Engineer: The target is bacterial SsrA-binding protein, which helps rescue stalled ribosomes. The site runs along its highly charged C-terminal helix and onto neighbouring strands.

Target sequence: MEANETVKVVAQNRKARHDYHVIQTYEAGISLLGTEVKSVREGHVNLRDAFARVHEGEVLLYSMGISAYRNRGYTEVDERRVRKLLLNRSEIRKIQRQVLEKGYTLVPLQVYFKGQYLKVELAVVQGKREYDKRVTKEEQQAKRELDREIKNRRKY

Starting minibinder, 86 residues: DDEDPLERALRLFREFRRAFLRYFFEEYDRGFTVEEAFERAYRRATERFPEEIREALKTEVGRQVYKRLQELLEKLKKKMEEAFGQ

Modelled complex:
Amino acid sequence: MEANETVKVVAQNRKARHDYHVIQTYEAGISLLGTEVKSVREGHVNLRDAFARVHEGEVLLYSMGISAYRNRGYTEVDERRVRKLLLNRSEIRKIQRQVLEKGYTLVPLQVYFKGQYLKVELAVVQGKREYDKRVTKEEQQAKRELDREIKNRRKY
Amino acid sequence: DDEDPLERALRLFREFRRAFLRYFFEEYDRGFTVEEAFERAYRRATERFPEEIREALKTEVGRQVYKRLQELLEKLKKKMEEAFGQ
Repeated sequence: MEANETVKVVAQNRKARHDYHVIQTYEAGISLLGTEVKSVREGHVNLRDAFARVHEGEVLLYSMGISAYRNRGYTEVDERRVRKLLLNRSEIRKIQRQVLEKGYTLVPLQVYFKGQYLKVELAVVQGKREYDKRVTKEEQQAKRELDREIKNRRKY
Repeated sequence: DDEDPLERALRLFREFRRAFLRYFFEEYDRGFTVEEAFERAYRRATERFPEEIREALKTEVGRQVYKRLQELLEKLKKKMEEAFGQ
């Protein structure tokens, strides 16, 4: 039995959990600006449209919204800027293989504190429609094989 | 192991169902009823893939694929009963 660590969930991606089957997850660190850290601690994170891609040996997180600090009236930090996820090299290579060879998608499922460190649960996922098509194809093949054997036996 | 859990589960699905159908007809040709041949084939197929089943059940996607496999086998049983007797 593995020991459970105390985790404080900051945000969850409910749309992703609804739309996808999770193939595998990874715990990633995330590179944030100092001003973003405070907003994240306050729970001002939006993951709804977020996704990740492998780019030049790095995993980059797109379209994660971190709300601007309230009462700011002038220079605005890009709330949806691209952010780097921190993973070890072997994880990045495995992810890259899964995405390129299998056509899977990368999405963040949640952002949470693990102790004092901010983490992202990064998931390799497949859309439920594509999953269903693949399983249905195998089911249809099984039925066709049975039908063929039934037909062959009628000839004798 | 490094194999993709979905691919592993789908391979189990395909290999299990093909082995199952082969075993069913072997048992049926030996004189067993459809019900008996089904049970024997299911046991033989389950015993052939014990590690693969265990690995598939460790993941959410694998458990879902395996459940779909069980549902398929019941549908095939119905077709076998209709085709070969009561």

Analyst: All structures and binding changes here are computed predictions, not measurements. The binder meets the target mainly through its first and fourth helices. Each round mutates the parent sequence, meaning the best design so far.

Engineer: Would swapping the parent sequence for the arginine 68 to valine variant improve our hit?

Analyst: No, it's predicted to be a lateral change. On the fourth helix, Arg68 forms salt bridges with target Asp132 and Glu139 and rests against Val135. Valine keeps only the Val135 contact, and binder Phe13 and Leu21 lose some packing. A new bridge from binder Glu60 to target Arg17 may compensate. The parent stays.

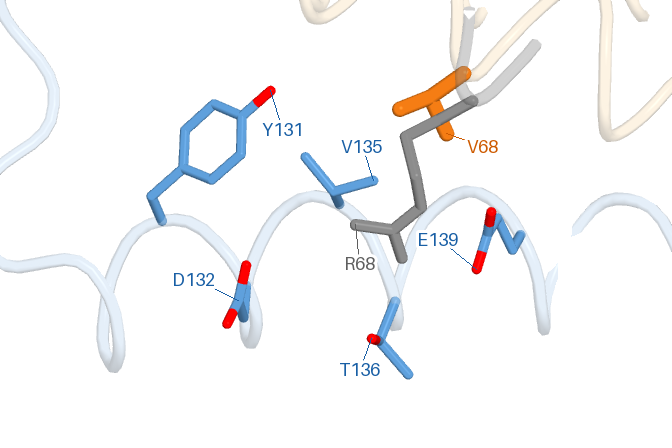
Arginine 68 to valine, with the old side chain gray, the new one orange, and target residues including Asp132, Val135 and Glu139 blue. These views use one predicted model apiece and draw its polar contacts as dashes; the text follows the consensus of the predictions, so the two can differ.

Engineer: Would the glutamate 7 to tryptophan variant bind less well than the parent?

Analyst: No, about as well in the model. This first-helix position gives up a salt bridge with target Arg134 and lays its new ring against target Lys102. With small gains elsewhere, that looks like an even trade, and it isn't kept.

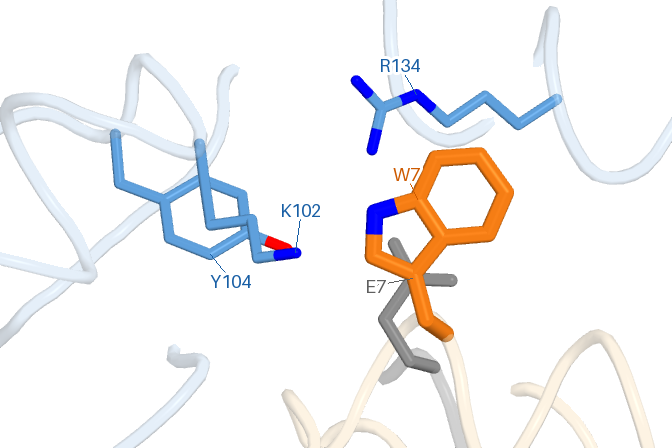
Glutamate 7 to tryptophan, with target Lys102, Tyr104 and Arg134.

Engineer: Pick the word for binding with arginine 14 to glutamine: stronger or weaker?

Analyst: Neither; it's predicted to be about equal. Glutamine still reaches from the first helix to target Glu138, but without arginine's salt bridge, which suggests that charge pair adds little. Arg14 stays.

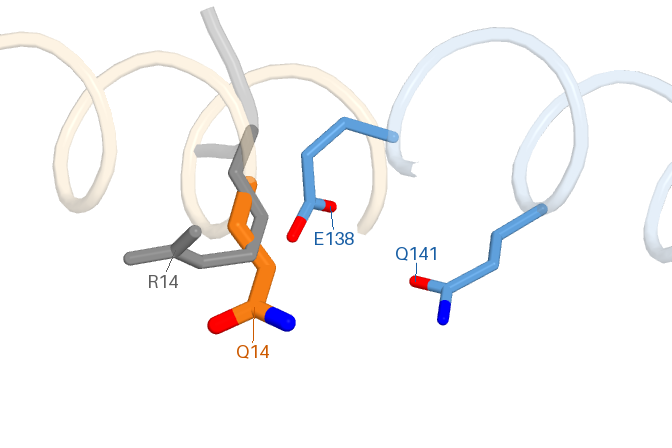
Arginine 14 to glutamine, with target Glu138 and Gln141.

Engineer: I'm worried glutamate 7 to aspartate might wreck binding. Should I be?

Analyst: No, it's expected to enhance it. Glutamate pairs only with target Arg134, whereas aspartate bridges both Arg134 and Lys102. The shorter side chain seems to place its negative charge where both can use it. Among other shifts, binder Leu6 moves from target Tyr104 to Arg134, and binder Glu60 pairs with target Arg17. Asp7 enters the parent sequence.

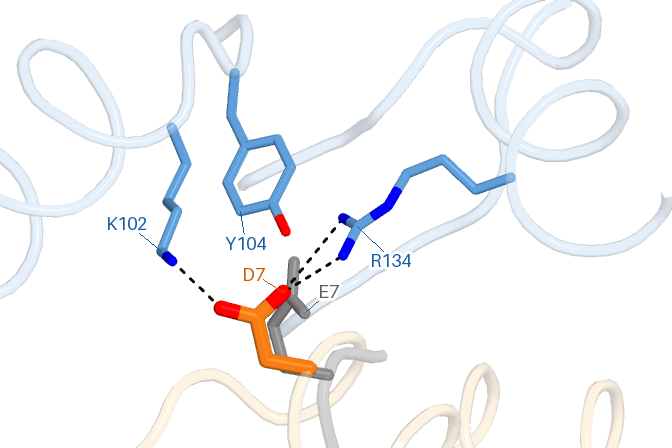
Glutamate 7 to aspartate, with target Lys102, Tyr104 and Arg134.

Engineer: Does the glutamate 60 to tyrosine variant show enhanced affinity?

Analyst: No, predicted affinity is diminished. Glu60, on the fourth helix, bridges to target Arg17 and lies against Val22. Tyrosine only grazes target His21 and Val22, probably too little to repay the lost charge pair. Glu60 stays.

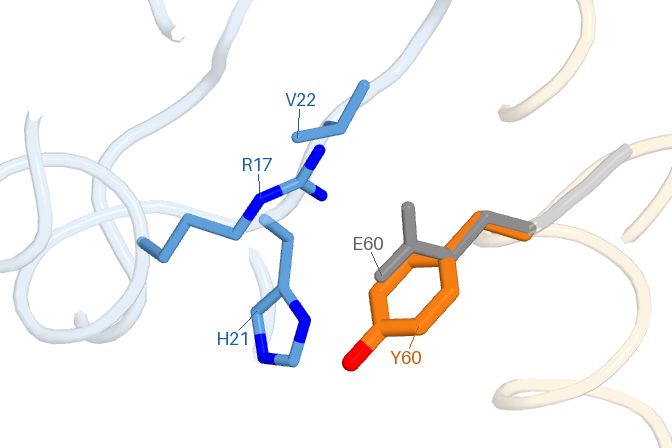
Glutamate 60 to tyrosine, with target Arg17, His21 and Val22.

Engineer: This round combines aspartate 2 to glutamate, aspartate 4 to asparagine and phenylalanine 25 to isoleucine. Does that weaken the interaction?

Analyst: Yes, the modelled interaction weakens. In the binder's opening loop, position 2 loses its bridge to target Arg97. Position 4 keeps a hydrogen bond to target Tyr104 and adds one to Glu101, but stops nestling against Lys102 and Tyr104. On the first helix, Phe25 spans target Leu146, Glu149 and Arg153, while isoleucine reaches only Glu149. Binder Asp7 and Glu60 each lose a bridge too. No single mutation can be blamed, and none is kept.

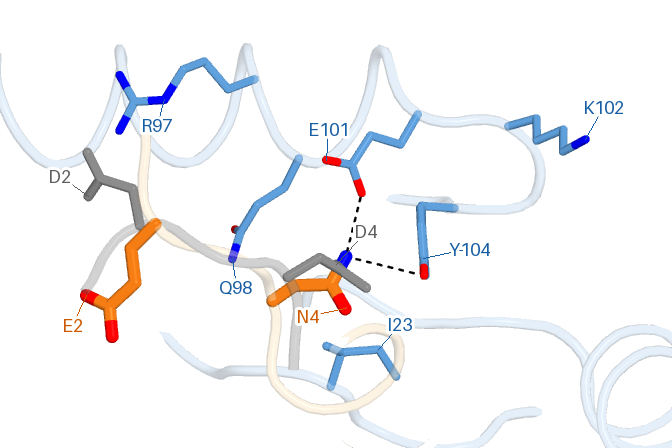
Aspartate 4 to asparagine and aspartate 2 to glutamate, with target Arg97, Glu101, Lys102 and Tyr104.

Engineer: Would switching to the lysine 79 to phenylalanine variant improve our hit?

Analyst: No, the prediction is a sideways move. Both side chains reach target Leu146 from the fourth helix. The ring loses the bridge to target Asp147 but leans on Lys143, which no longer sits near binder Lys75's like charge. These effects may cancel, and Lys79 stays.

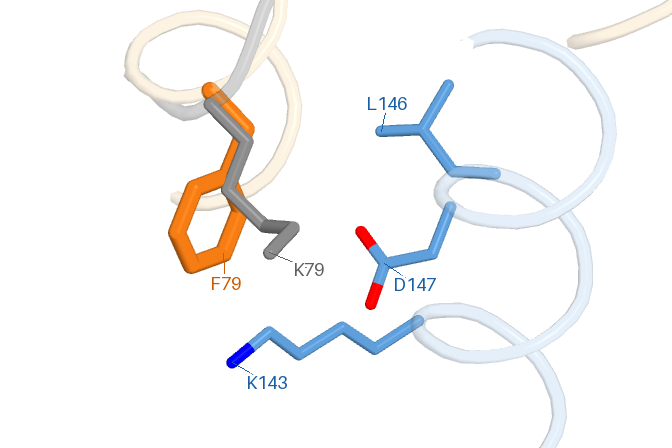
Lysine 79 to phenylalanine, with target Lys143, Leu146 and Asp147.

Engineer: Would the glutamine 64 to glutamate variant bind less well?

Analyst: No, it's predicted to bind better. This fourth-helix residue stays against target His21, loses its hydrogen bond there, and gains contact with target Tyr131. Binder Ala83 also loses a backbone hydrogen bond to target Arg154, so the contacts don't clearly explain the gain. Glu64 joins Asp7 in the parent sequence.

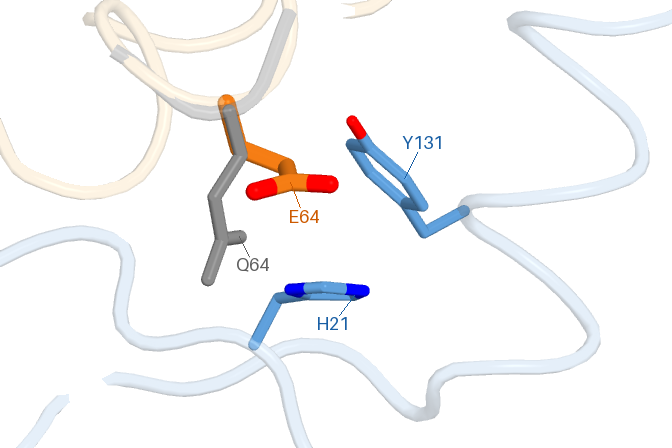
Glutamine 64 to glutamate, with target His21 and Tyr131.

Engineer: Leucine 10 to lysine: stronger or weaker?

Analyst: Weaker, by the prediction. Leu10, on the first helix, sits against target Arg134 and Val135. Lysine loses that packing and puts a positive charge beside Arg134, likely causing repulsion. Binder Arg17 and Arg18 also lose polar contacts. Leu10 stays.

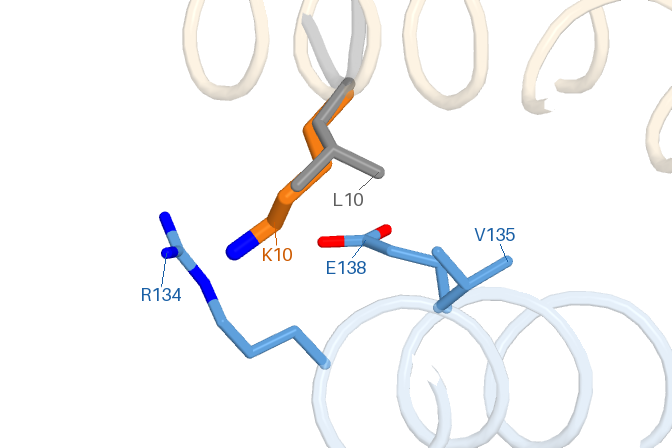
Leucine 10 to lysine, with target Arg134, Val135 and Glu138.

Engineer: Should I worry that alanine 83 to valine might wreck binding?

Analyst: No, it seems to leave predicted binding alone. Near the end of the fourth helix, either residue touches target Ile150, and the extra bulk finds no new partner. The parent is unchanged.

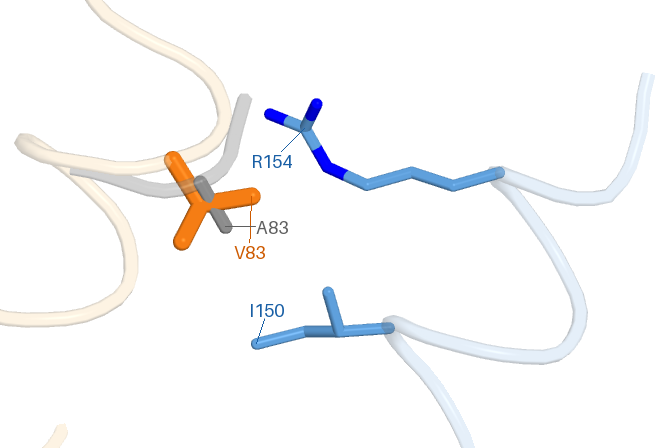
Alanine 83 to valine, with target Ile150 and Arg154.

Engineer: Does glutamate 64 to tyrosine enhance affinity over the parent?

Analyst: No, computed affinity is greatly diminished. Tyrosine keeps the contacts with target His21 and Tyr131 and even adds a hydrogen bond to Asp132, so the contacts don't account for the drop. Since glutamate also beats glutamine, negative charge may matter here. Glu64 stays.

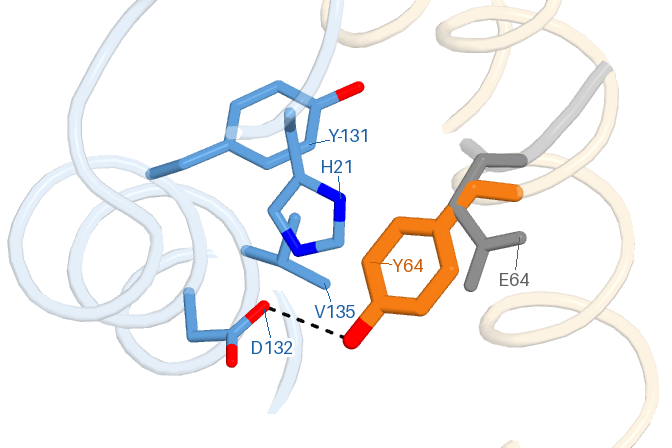
Glutamate 64 to tyrosine, with target His21, Tyr131 and Asp132.

Engineer: Do aspartate 4 to tryptophan, arginine 17 to tyrosine and leucine 72 to asparagine together weaken the interaction?

Analyst: Yes, it's predicted to weaken sharply. Trp4 lies against target Arg97, Gln98 and Lys102, giving up the hydrogen bond to Tyr104. On the first helix, Tyr17 loses arginine's links to target Glu138, Gln141 and Glu145, holding only Ala142. On the fourth, Leu72 touches target Glu139 and Ala142, whereas asparagine hydrogen-bonds to Glu139 and leaves Ala142. Their effects can't be separated, and all are dropped.

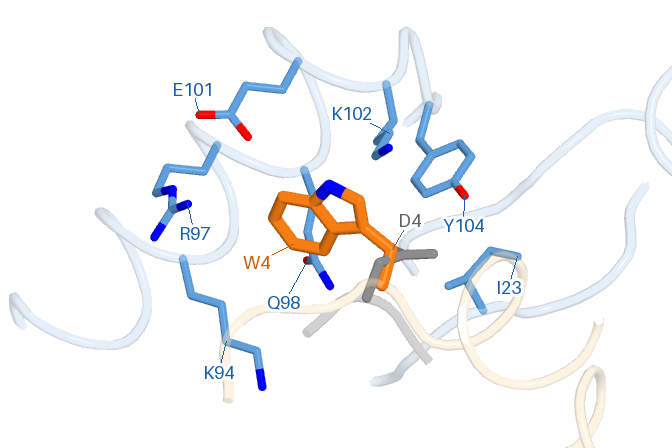
Aspartate 4 to tryptophan, with target Arg97, Gln98, Lys102 and Tyr104.

Engineer: Would replacing the parent with the valine 61 to alanine variant improve our hit?

Analyst: No, it's a predicted setback. This fourth-helix position keeps its backbone hydrogen bond with target Val22 and its contact with Ile23, but alanine falls short of Tyr131. The lost nonpolar contact is the likely cost. Val61 stays.

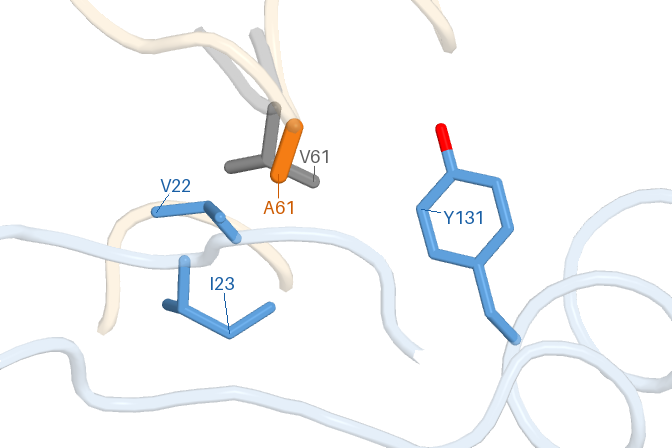
Valine 61 to alanine, with target Val22, Ile23 and Tyr131.

Engineer: Would the leucine 6 to aspartate variant bind less well?

Analyst: Yes, far less well in the model. Early in the first helix, Leu6 fits against target Ile23, Tyr131 and Arg134. Aspartate still touches the first two, but holding a charge against that largely nonpolar patch is probably costly. Binder Glu60 and Glu64 also lose contacts with the target strand. Leu6 stays.

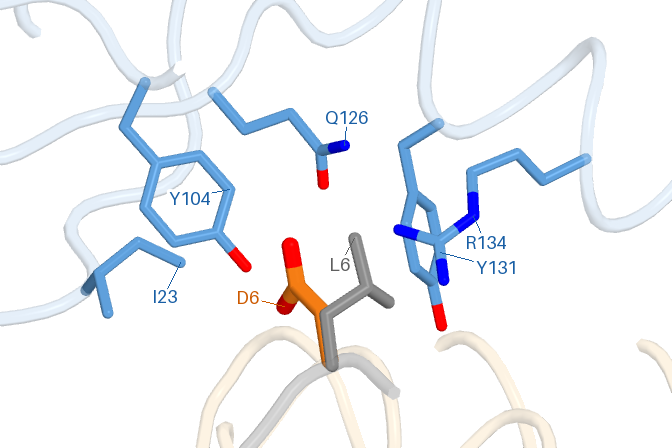
Leucine 6 to aspartate, with target Ile23, Tyr131 and Arg134.

Engineer: Take aspartate 7 to glutamine, aspartate 29 to glutamine and leucine 76 to lysine in one round. Stronger or weaker?

Analyst: Predicted to be much weaker. The variant can't be placed reliably on the target, so its contacts are unknown. In the parent, Asp7 pairs with target Lys102 and Arg134, first-helix Asp29 pairs with target Arg153, and fourth-helix Leu76 meets target Lys143 and Leu146. Removing those acids and adding positive charge near Lys143 could each hurt. The parent stands.

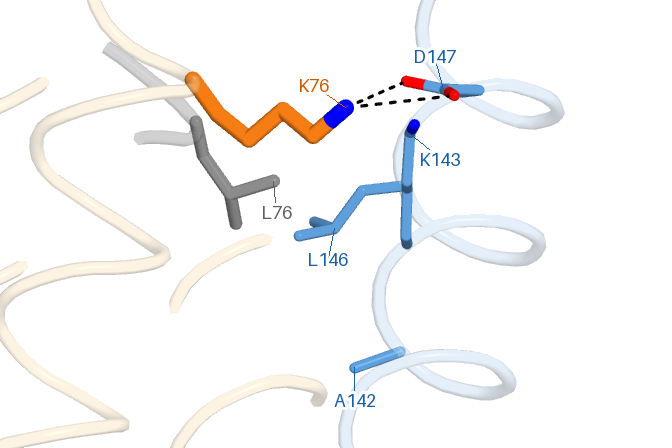
Leucine 76 to lysine, with target Ala142, Lys143, Leu146 and Asp147.

Engineer: I'm worried that arginine 17 to threonine, leucine 72 to histidine and phenylalanine 84 to arginine might wreck binding. Should I be?

Analyst: No, together they're expected to enhance it. Thr17 touches only target Ala142, shedding arginine's polar links. His72 leaves Ala142 but stays against target Glu139 and hydrogen-bonds to its backbone. At the fourth helix's end, Phe84 rests on target Ile150 and Arg153, while arginine finds no lasting partner. These changes, mostly losses, don't explain the gain, and no one mutation gets the credit. All three are kept.

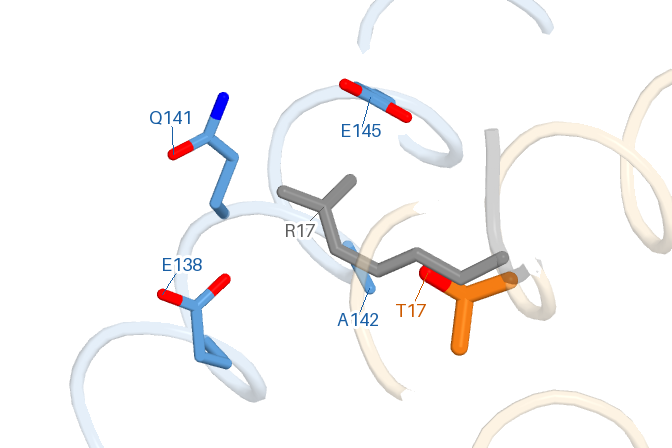
Arginine 17 to threonine, with target Glu138, Gln141, Ala142 and Glu145.

Engineer: Which design is best overall?

Analyst: That one, carrying Asp7, Thr17, Glu64, His72 and Arg84. It's predicted to bind far better than the start, and its interface is modelled with confidence.

Final sequence: DDEDPLDRALRLFREFTRAFLRYFFEEYDRGFTVEEAFERAYRRATERFPEEIREALKTEVGREVYKRLQEHLEKLKKKMEEARGQ

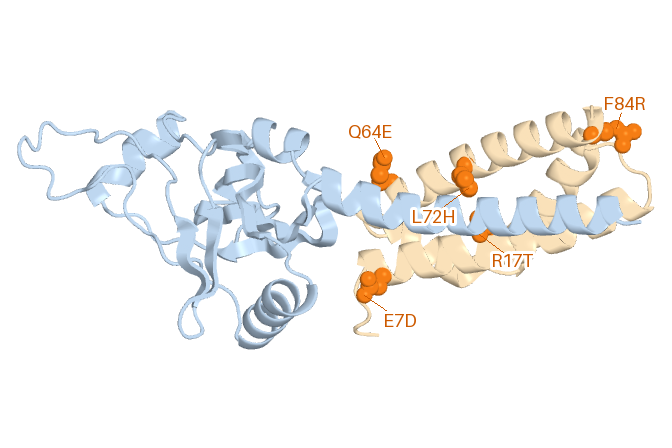
The final complex, with the target pale blue, the binder pale orange, and side chains that differ from the start as orange spheres.

Engineer: What does this target want from a binder?

Analyst: The predictions favor nonpolar side chains at binder positions 6, 10 and 61, covering target Ile23, Tyr131, Arg134 and Val135. Around that patch they favor acids: aspartate at 7 between target Lys102 and Arg134, glutamate at 60 facing target Arg17, and glutamate at 64 beside target His21.

Keeping binder Asp4, Phe25, Asp29 and Leu76 is supported only by combined mutations, and Thr17, His72 and Arg84 are favored only as a set. Binder positions 14, 68, 79 and 83 tolerate the replacements tried, so some salt bridges appear dispensable. The predictions argue against aspartate at 6, lysine at 10, shrinking Val61, and tyrosine in place of the acids at 60 and 64.